Designing a nanobody against a PilZ domain protein

The target is a PilZ domain-containing protein from unclassified Acidobacteriota, and the sequence here may be just one domain of it. The binding site is a face made mostly of beta strands, where arginines sit among hydrophobic side chains.

Target sequence: MDDERRSDRRVGVNLSTRWRGVTGSHEGRIEDLSVNGCFVNTKGAADVGEIISLLIKRPSGQWLPLRGKVVSTQQLVGFSLSFSILDEKEQQSLRELVEIHA

Starting nanobody, 116 residues: EVQLVESGGGLVQAGGSLRLSCAASGSISSIFVMGWYRQAPGKQRVVVASIFSDGDTVYSNSVKGRFTISRDNAKNTVYLQMNSLKPEDTAVYYCWLMTEDGPDYWGQGTQVTVSS

In silico complex, binder last:
């Protein structure tokens, strides 16, 4: 039986992010990252199930646009996001970003 | 720099319709997502509808089935068709967008007033 998960590796990072949810745009830091999700440290509030538009700043200075759904929250700290609706380019960009920080 | 200009707001009776337009101008590179927020008096500004570059749409529960967001890519314009309007839809409606190169932009807002 083949494991169809290519990578569950979650790496520690400290990348700038801008994100948008129900109440508007917020800033934060990505503190961990995998090909499937991330943790966003932010003062902005989000609810579980909320759809988030997320920009992660790569070391190059270019932004990586992603979409995700909030899967858990830590009050006053941030939230965990599960990425969704990834096309092939987004998946490859995300793999590269994870690999750089591994 | 991107500038957003809203139009189409006004006074309408409950049950009526309005169509909001928002034109984006300036140095518009790659748009990630555009949409509408609204702020009723004394309340927090909240999302109404969003449309992504691939055409996917997301609506708040309070407007699903009544409002339709759409875009004209050639004109960098987003529209909000608002049908079956209710007094609780009374708010300032703000256009916004987020580009793929980082910044987001807000319009000045347009007043929508729904009378009973």
């Amino acid at each position: 039986m083949d494991d169809e998960r290519r990578s569950d590796r979650r790496v520690g990072v400290n990348l700038s992010t801008r994100w948008r949810g129900v109440t508007g745009s917020h800033e934060g830091r990505i503190e961990d990252l995998s090909v499937n999700g991330c943790f966003v440290n932010t003062k902005g509030a989000a609810d579980v199930g909320e759809i988030i538009s997320l920009l992660i700043k790569r070391p190059s200075g270019q932004w990586l646009p992603l979409r995700g759904k909030v899967v858990s929250t830590q009050q006053l700290v941030g939230f965990s996001l599960s990425f969704s609706i990834l096309d092939e380019k987004e998946q490859q960009s995300l793999r590269e970003l994870v690999e750089i920080h591994a | 720099e991107v500038q957003l200009v809203e139009s189409g707001g006004g006074l309408v009776q409950a049950g009526g319709s309005l169509r909001l337009s928002c034109a984006a101008s300036g140095s518009i590179s790659s748009i990630f997502v555009m949409g509408w927020y609204r702020q009723a008096p004394g309340k927090q500004r909240v999302v109404v509808a969003s449309i992504f570059s691939d055409g996917d749409t997301v609506y708040s529960n309070s407007v699903k089935g009544r409002f339709t967001i759409s875009r004209d890519n050639a004109k960098n314009t987003v529209y909000l068709q608002m049908n079956s309007l209710k007094p609780e839809d009374t708010a300032v409606y703000y256009c916004w967008l987020m580009t793929e190169d980082g910044p987001d932009y807000w319009g000045q807002g347009t007043q929508v007033t729904v009378s009973s």

Numbering is sequential along each chain and follows no antibody scheme. Every structure and binding verdict below comes from prediction, not from measurement.

The nanobody starts out using all three binding loops. CDR1 rests on the patch around target P65, CDR2 meets target R67, and CDR3 reaches target R18, R20 and L55. Its framework lies against the stretch from target R20 to G24.

1. Q: Weaker or stronger: the binder with V33E? A: Stronger, by prediction. In CDR1, valine only grazes target R20 and S53. Glutamate lies against R20, forms a salt bridge with it and hydrogen bonds to S53. A longer, negatively charged side chain plausibly suits these polar neighbours. This becomes the best design so far, and V33E is carried forward.

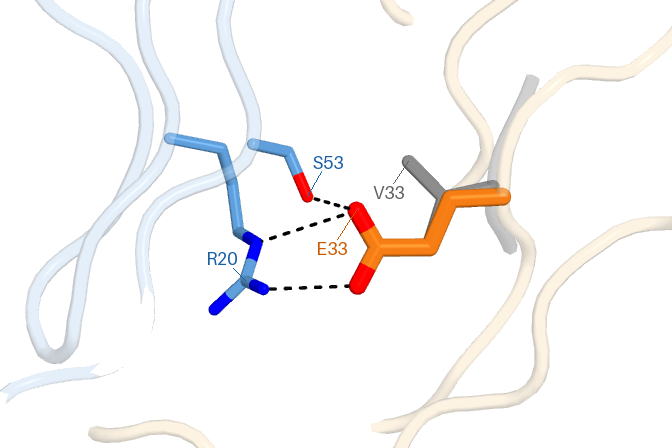
V33E beside target R20 and S53, with the old side chain gray, the new one orange and target residues blue. Throughout, dashed lines are the polar contacts of just the one model drawn; only those that persist from model to model count as bonds in the text.

2. Q: What is your best estimate: does E33Q+V58L strengthen, weaken or preserve binding? A: Weakens it greatly, by this estimate. No reliable bound structure emerges. Glutamine lacks the charge that pairs with target R20, while leucine enlarges a CDR2 residue resting on target I51. Either replacement could be responsible, and neither is kept.

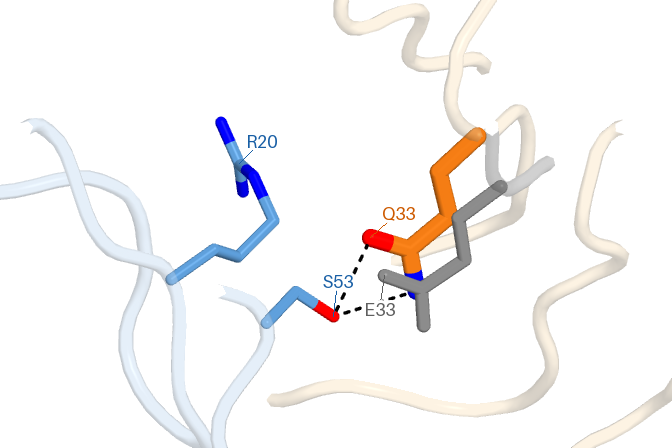
E33Q with target R20 and S53.

3. Q: Is binding lost with F32Y? A: Yes, predicted binding declines. This CDR1 phenylalanine nestles against target S53, L55, P65, L66 and R67. Tyrosine retains only P65 and L66, although binder M98 picks up target S53. The added hydroxyl may stop the ring from settling as snugly, so F32 stays.

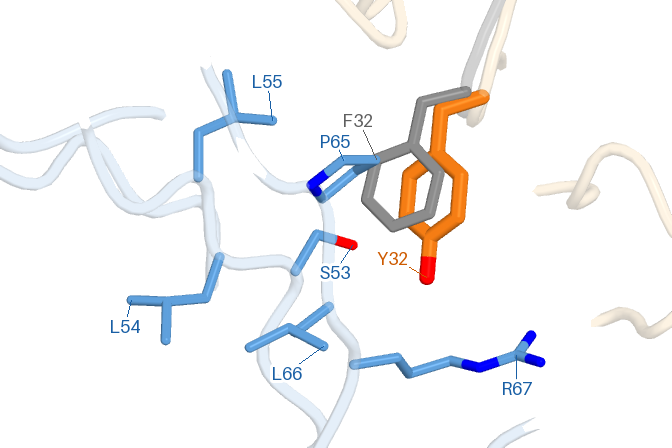
F32Y among target S53, L55, P65, L66 and R67.

4. Q: Quick check on D104A: gain, loss, or wash? A: A large predicted loss. In CDR3, aspartate makes a salt bridge to target R18 and a hydrogen bond to target S25. Alanine can form neither and merely brushes S25, which suggests that these polar links matter.

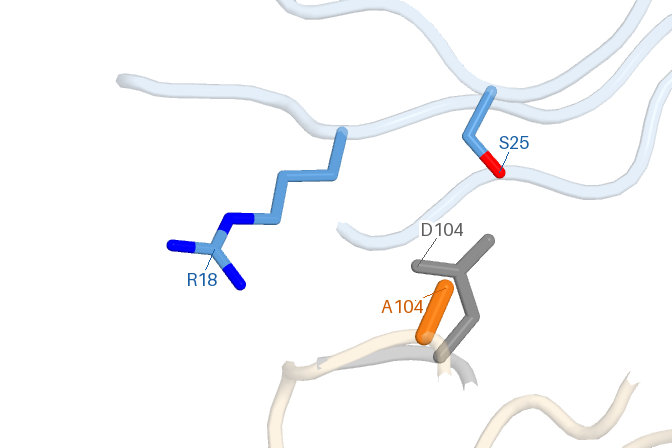
D104A with target R18 and S25.

5. Q: Weaker or stronger: the binder with F52H+E100K? A: Weaker, as modelled. In CDR2, histidine leans on target R67 as phenylalanine does. In CDR3, lysine gives up glutamate's packing against target P65 and only skims target L55 and W63. Positive charge may be unwelcome on this arginine-rich face, but the two effects cannot be separated.

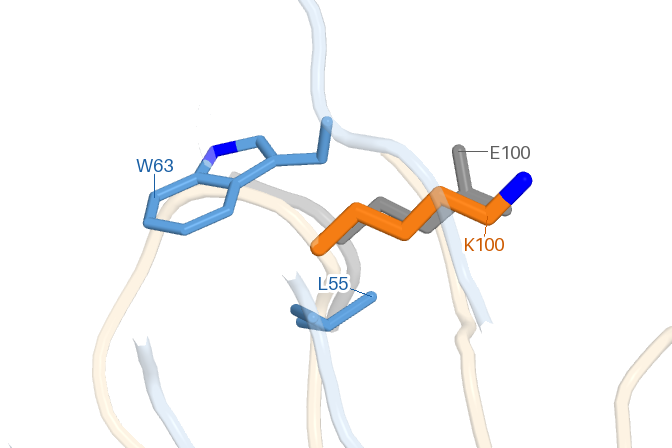
E100K near target L55 and W63, with the old binder overlaid on the new pose.

6. Q: Would you estimate that F32L strengthens, weakens or preserves binding? A: Weakens it sharply, by this estimate. The nanobody can no longer be placed with confidence, so its new contacts are unknown. Leucine is hydrophobic too, but perhaps cannot cover the patch around target P65 and L66 as a flat ring does.

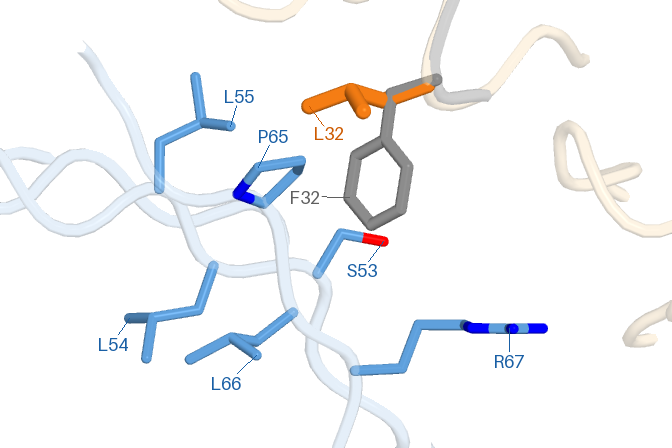
F32L overlaid on the earlier pose, near target S53, L55, P65, L66 and R67.

7. Q: Is binding lost with F32L+D101Y? A: Yes, predicted binding falls steeply. Again there is no dependable complex. F32L alone already does this much damage, and a tyrosine at CDR3 position 101, where aspartate hardly meets target W63, fails to rescue it.

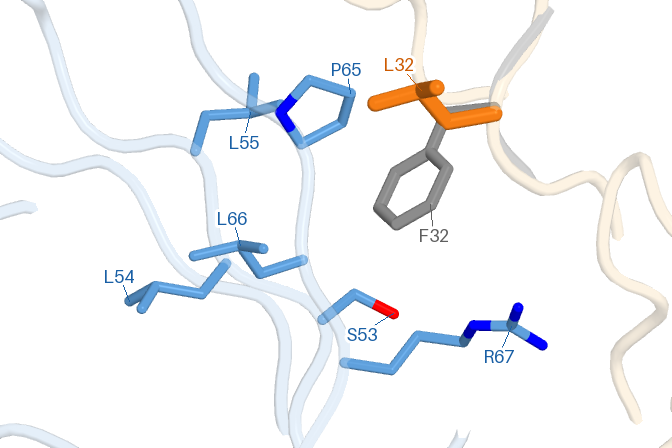
F32L from this pair, overlaid on the earlier pose near target L55, P65 and L66.

8. Q: Quick check on D104Q: gain, loss, or wash? A: A computed loss. Glutamine keeps the hydrogen bond to target S25 but loses the salt bridge to target R18. Elsewhere, binder M98 takes over from F32 against target S53. The setback is milder than with alanine, suggesting that the hydrogen bond and the charge both contribute.

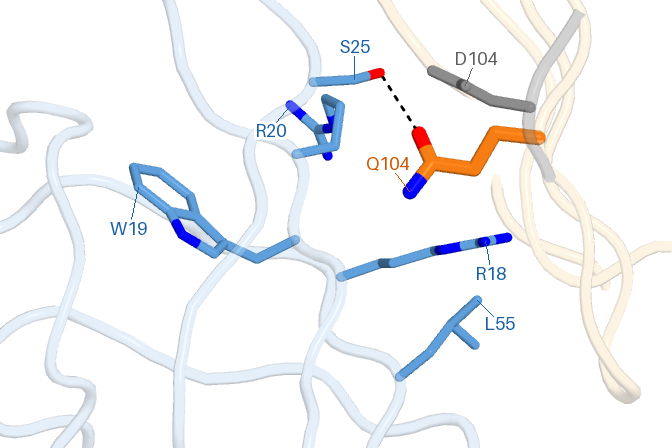
D104Q with target R18, R20 and S25.

9. Q: Weaker or stronger: the binder with F52Y+M98L? A: Stronger, by prediction. Tyrosine keeps a ring against target R67 and adds a hydrogen bond to target S53. In CDR3, leucine sits on target L55 as methionine does, with a less flexible side chain. Either could help, and their shares are unknown. Both join V33E in the best design so far.

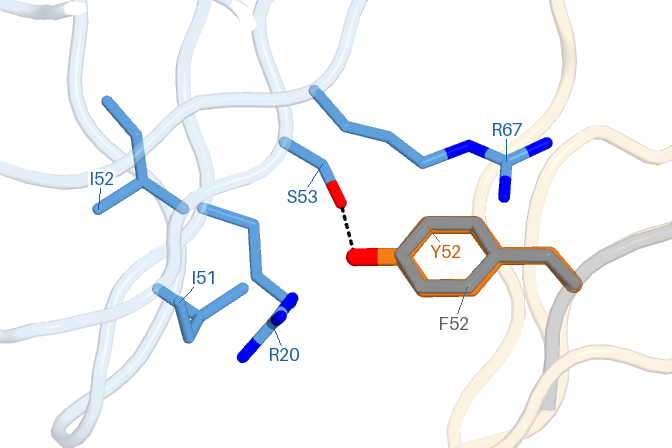
F52Y with target R20, I51, S53 and R67.

10. Q: Your best estimate for F32L+P103Q: is binding strengthened, weakened or preserved? A: Greatly weakened, by this estimate. Where F32 meets target S53, P65 and L66, leucine reaches only P65, and binder E100 loses its own contact there. CDR3 position 103 scarcely touches target R18 before or after. The leucine is the likelier cause, given design 6.

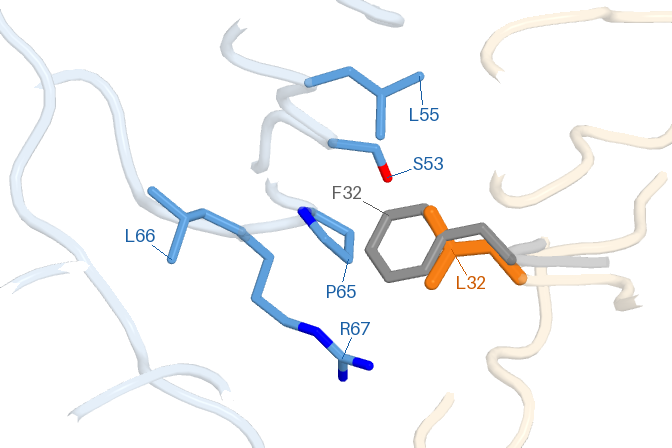
F32L with target S53, L55, P65, L66 and R67.

11. Q: Is binding lost with Y52Q+D101A? A: Yes, modelled binding drops a long way. Glutamine loses tyrosine's hold on target S53 and R67, and position 101 loses its backbone hydrogen bond to target W63. Binder D54 also loses its salt bridge to R67, and packing shifts around binder F32, V58 and E100. The disruption is too widespread to pin on one replacement.

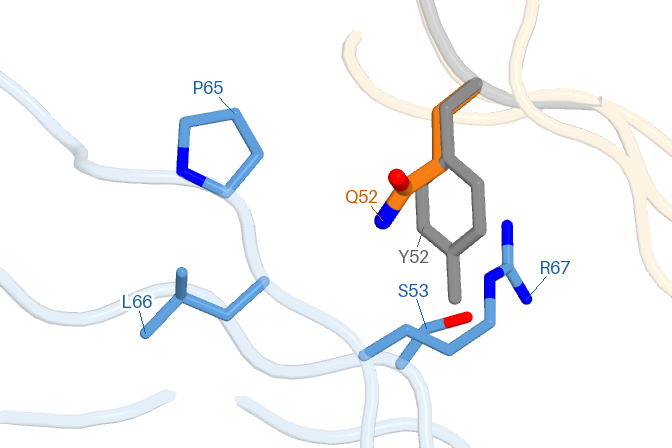
Y52Q near target S53, P65, L66 and R67, with the old binder overlaid on the new pose.

12. Q: Quick check on E33V: gain, loss, or wash? A: A predicted wash. Restoring valine removes the salt bridge to target R20 and the hydrogen bond to target S53, while binder F32 regains target L55. After design 1, the contacts do not readily explain this. Perhaps glutamate matters less with Y52 and L98 present, since Y52 also bonds to S53. The best design so far keeps E33.

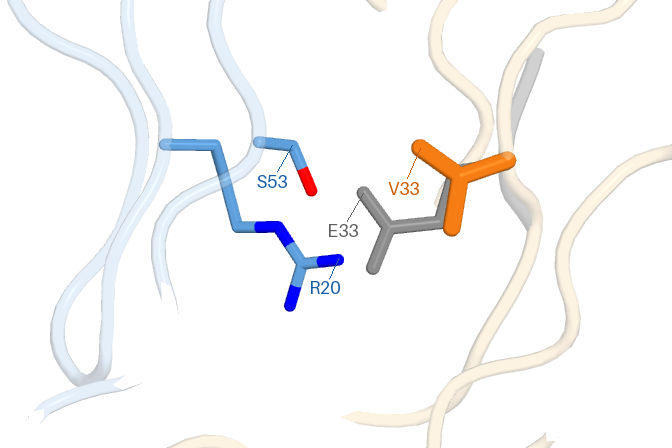
E33V with target R20 and S53.

13. Q: Weaker or stronger: the binder with E33Y? A: Much weaker, as computed. No trustworthy bound arrangement appears. Since valine is tolerated here, lost charge alone is a poor explanation. More likely, the bulky ring does not fit beside target R20 and S53.

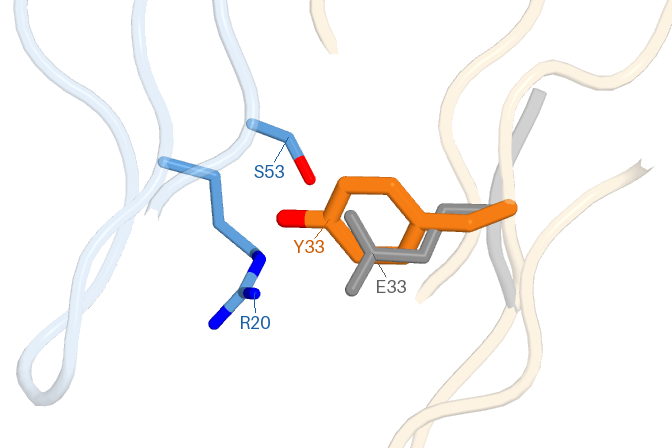
E33Y overlaid on the earlier pose, beside target R20 and S53.

14. Q: Would you expect F32V+Y52D to strengthen, weaken or preserve binding? A: Weaken it severely, by this estimate. The complex is too uncertain to read. The pair removes both the ring resting on target P65 and L66 and the ring against target R67. Aspartate could in principle pair with that arginine, but nothing suggests it makes up for the lost packing.

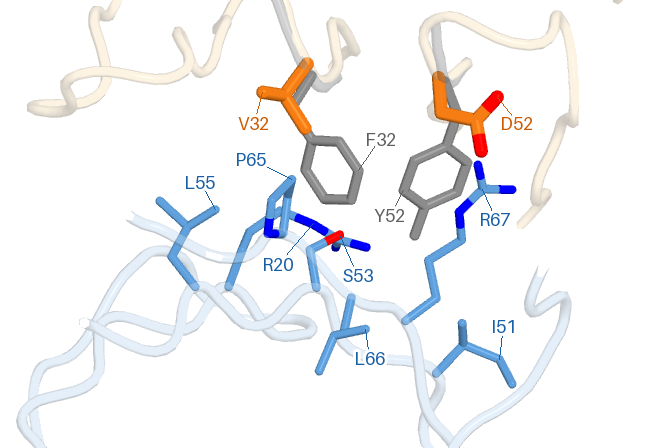
F32V+Y52D overlaid on the earlier pose, near target S53, P65, L66 and R67.

15. Q: Is binding lost with G102E? A: Yes, predicted binding declines sharply. This CDR3 glycine lightly touches target R18 and L55. Glutamate only grazes R18, forming no salt bridge, while binder P103 settles against that arginine. These small shifts do not explain the drop. The loop may need glycine's small size or backbone freedom.

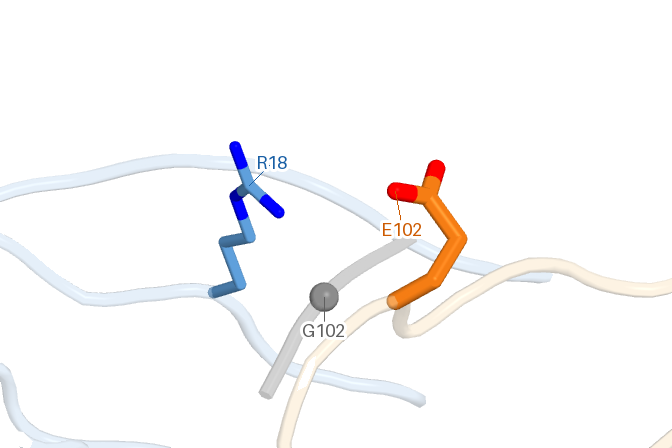
G102E with target R18.

16. Q: Quick check on Y52T+G102R: gain, loss, or wash? A: A large modelled loss. Threonine hardly reaches target R67, and the new arginine only skims target R18. Binder D54 and D56 lose their salt bridges to R67, which pairs with binder E33 and S50 instead. D54 also ends up near the like charge of target D87. The tyrosine may help position R67, though losing glycine could hurt too.

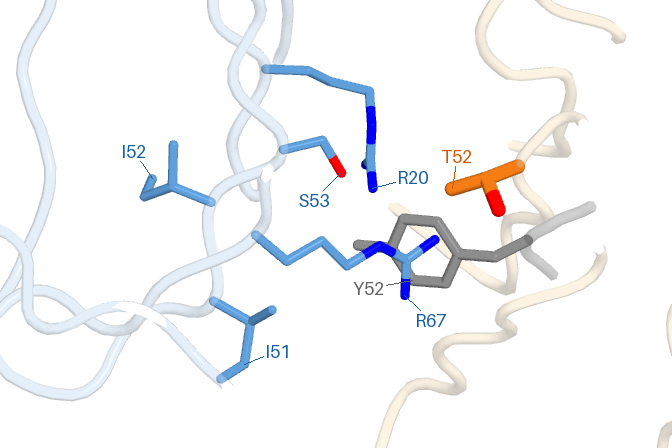
Y52T with target R20, I51, S53 and R67.

17. Q: Weaker or stronger: the binder with D56E? A: Neither, by prediction. The longer CDR2 acid keeps the salt bridge to target R67 and adds packing against target I85, with no clear benefit. Either length seems to serve, and D56 stays.

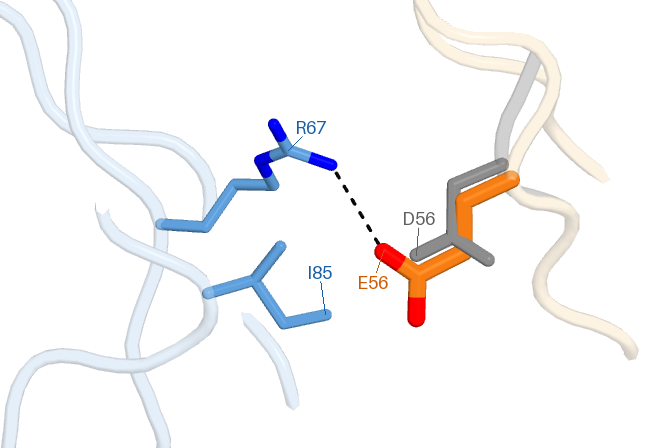
D56E with target R67 and I85.

The best design overall is design 9, carrying V33E+F52Y+M98L. It is predicted to bind far better than the starting nanobody, and its interface is modelled with confidence.

Final sequence: EVQLVESGGGLVQAGGSLRLSCAASGSISSIFEMGWYRQAPGKQRVVVASIYSDGDTVYSNSVKGRFTISRDNAKNTVYLQMNSLKPEDTAVYYCWLLTEDGPDYWGQGTQVTVSS

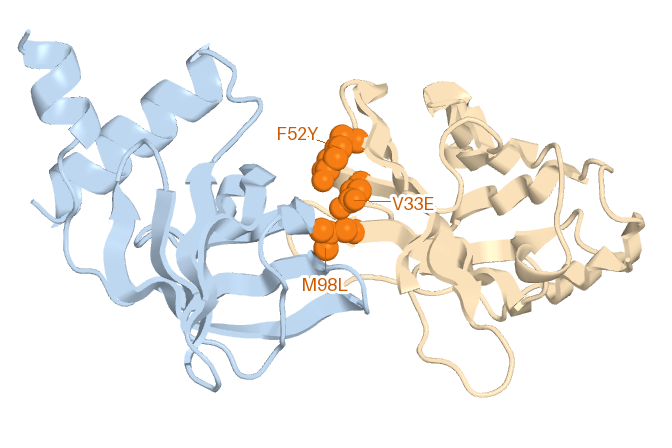
The whole final complex, with the target pale blue, the binder pale orange and the side chains of V33E+F52Y+M98L as orange spheres.

So what does this target want? The predictions favor two aromatic rings on the binder: phenylalanine at 32 against target S53, P65 and L66, and tyrosine at 52 against target R67, hydrogen bonded to S53. That tyrosine's benefit is seen only together with leucine at 98, which covers target L55.

They also favor acids facing the target's arginines. The clearest case is binder D104 with target R18. Binder D54 and D56 pair with target R67, and glutamate does about as well at 56. Binder E33 pairs with target R20, though valine matches it once Y52 and L98 are present. Binder Y37, Q44, V46, V47, W96 and W106 cover target R20 to G24, but their preferences are untested.

The predictions argue against leucine or tyrosine at 32, a bulky ring at 33 and neutral side chains at 104. They favor keeping glycine at 102, and every design lacking a ring at 52 fares badly, albeit always with a second replacement. Even on this positively charged face, an added acid appears to help only where it fits and can reach a partner.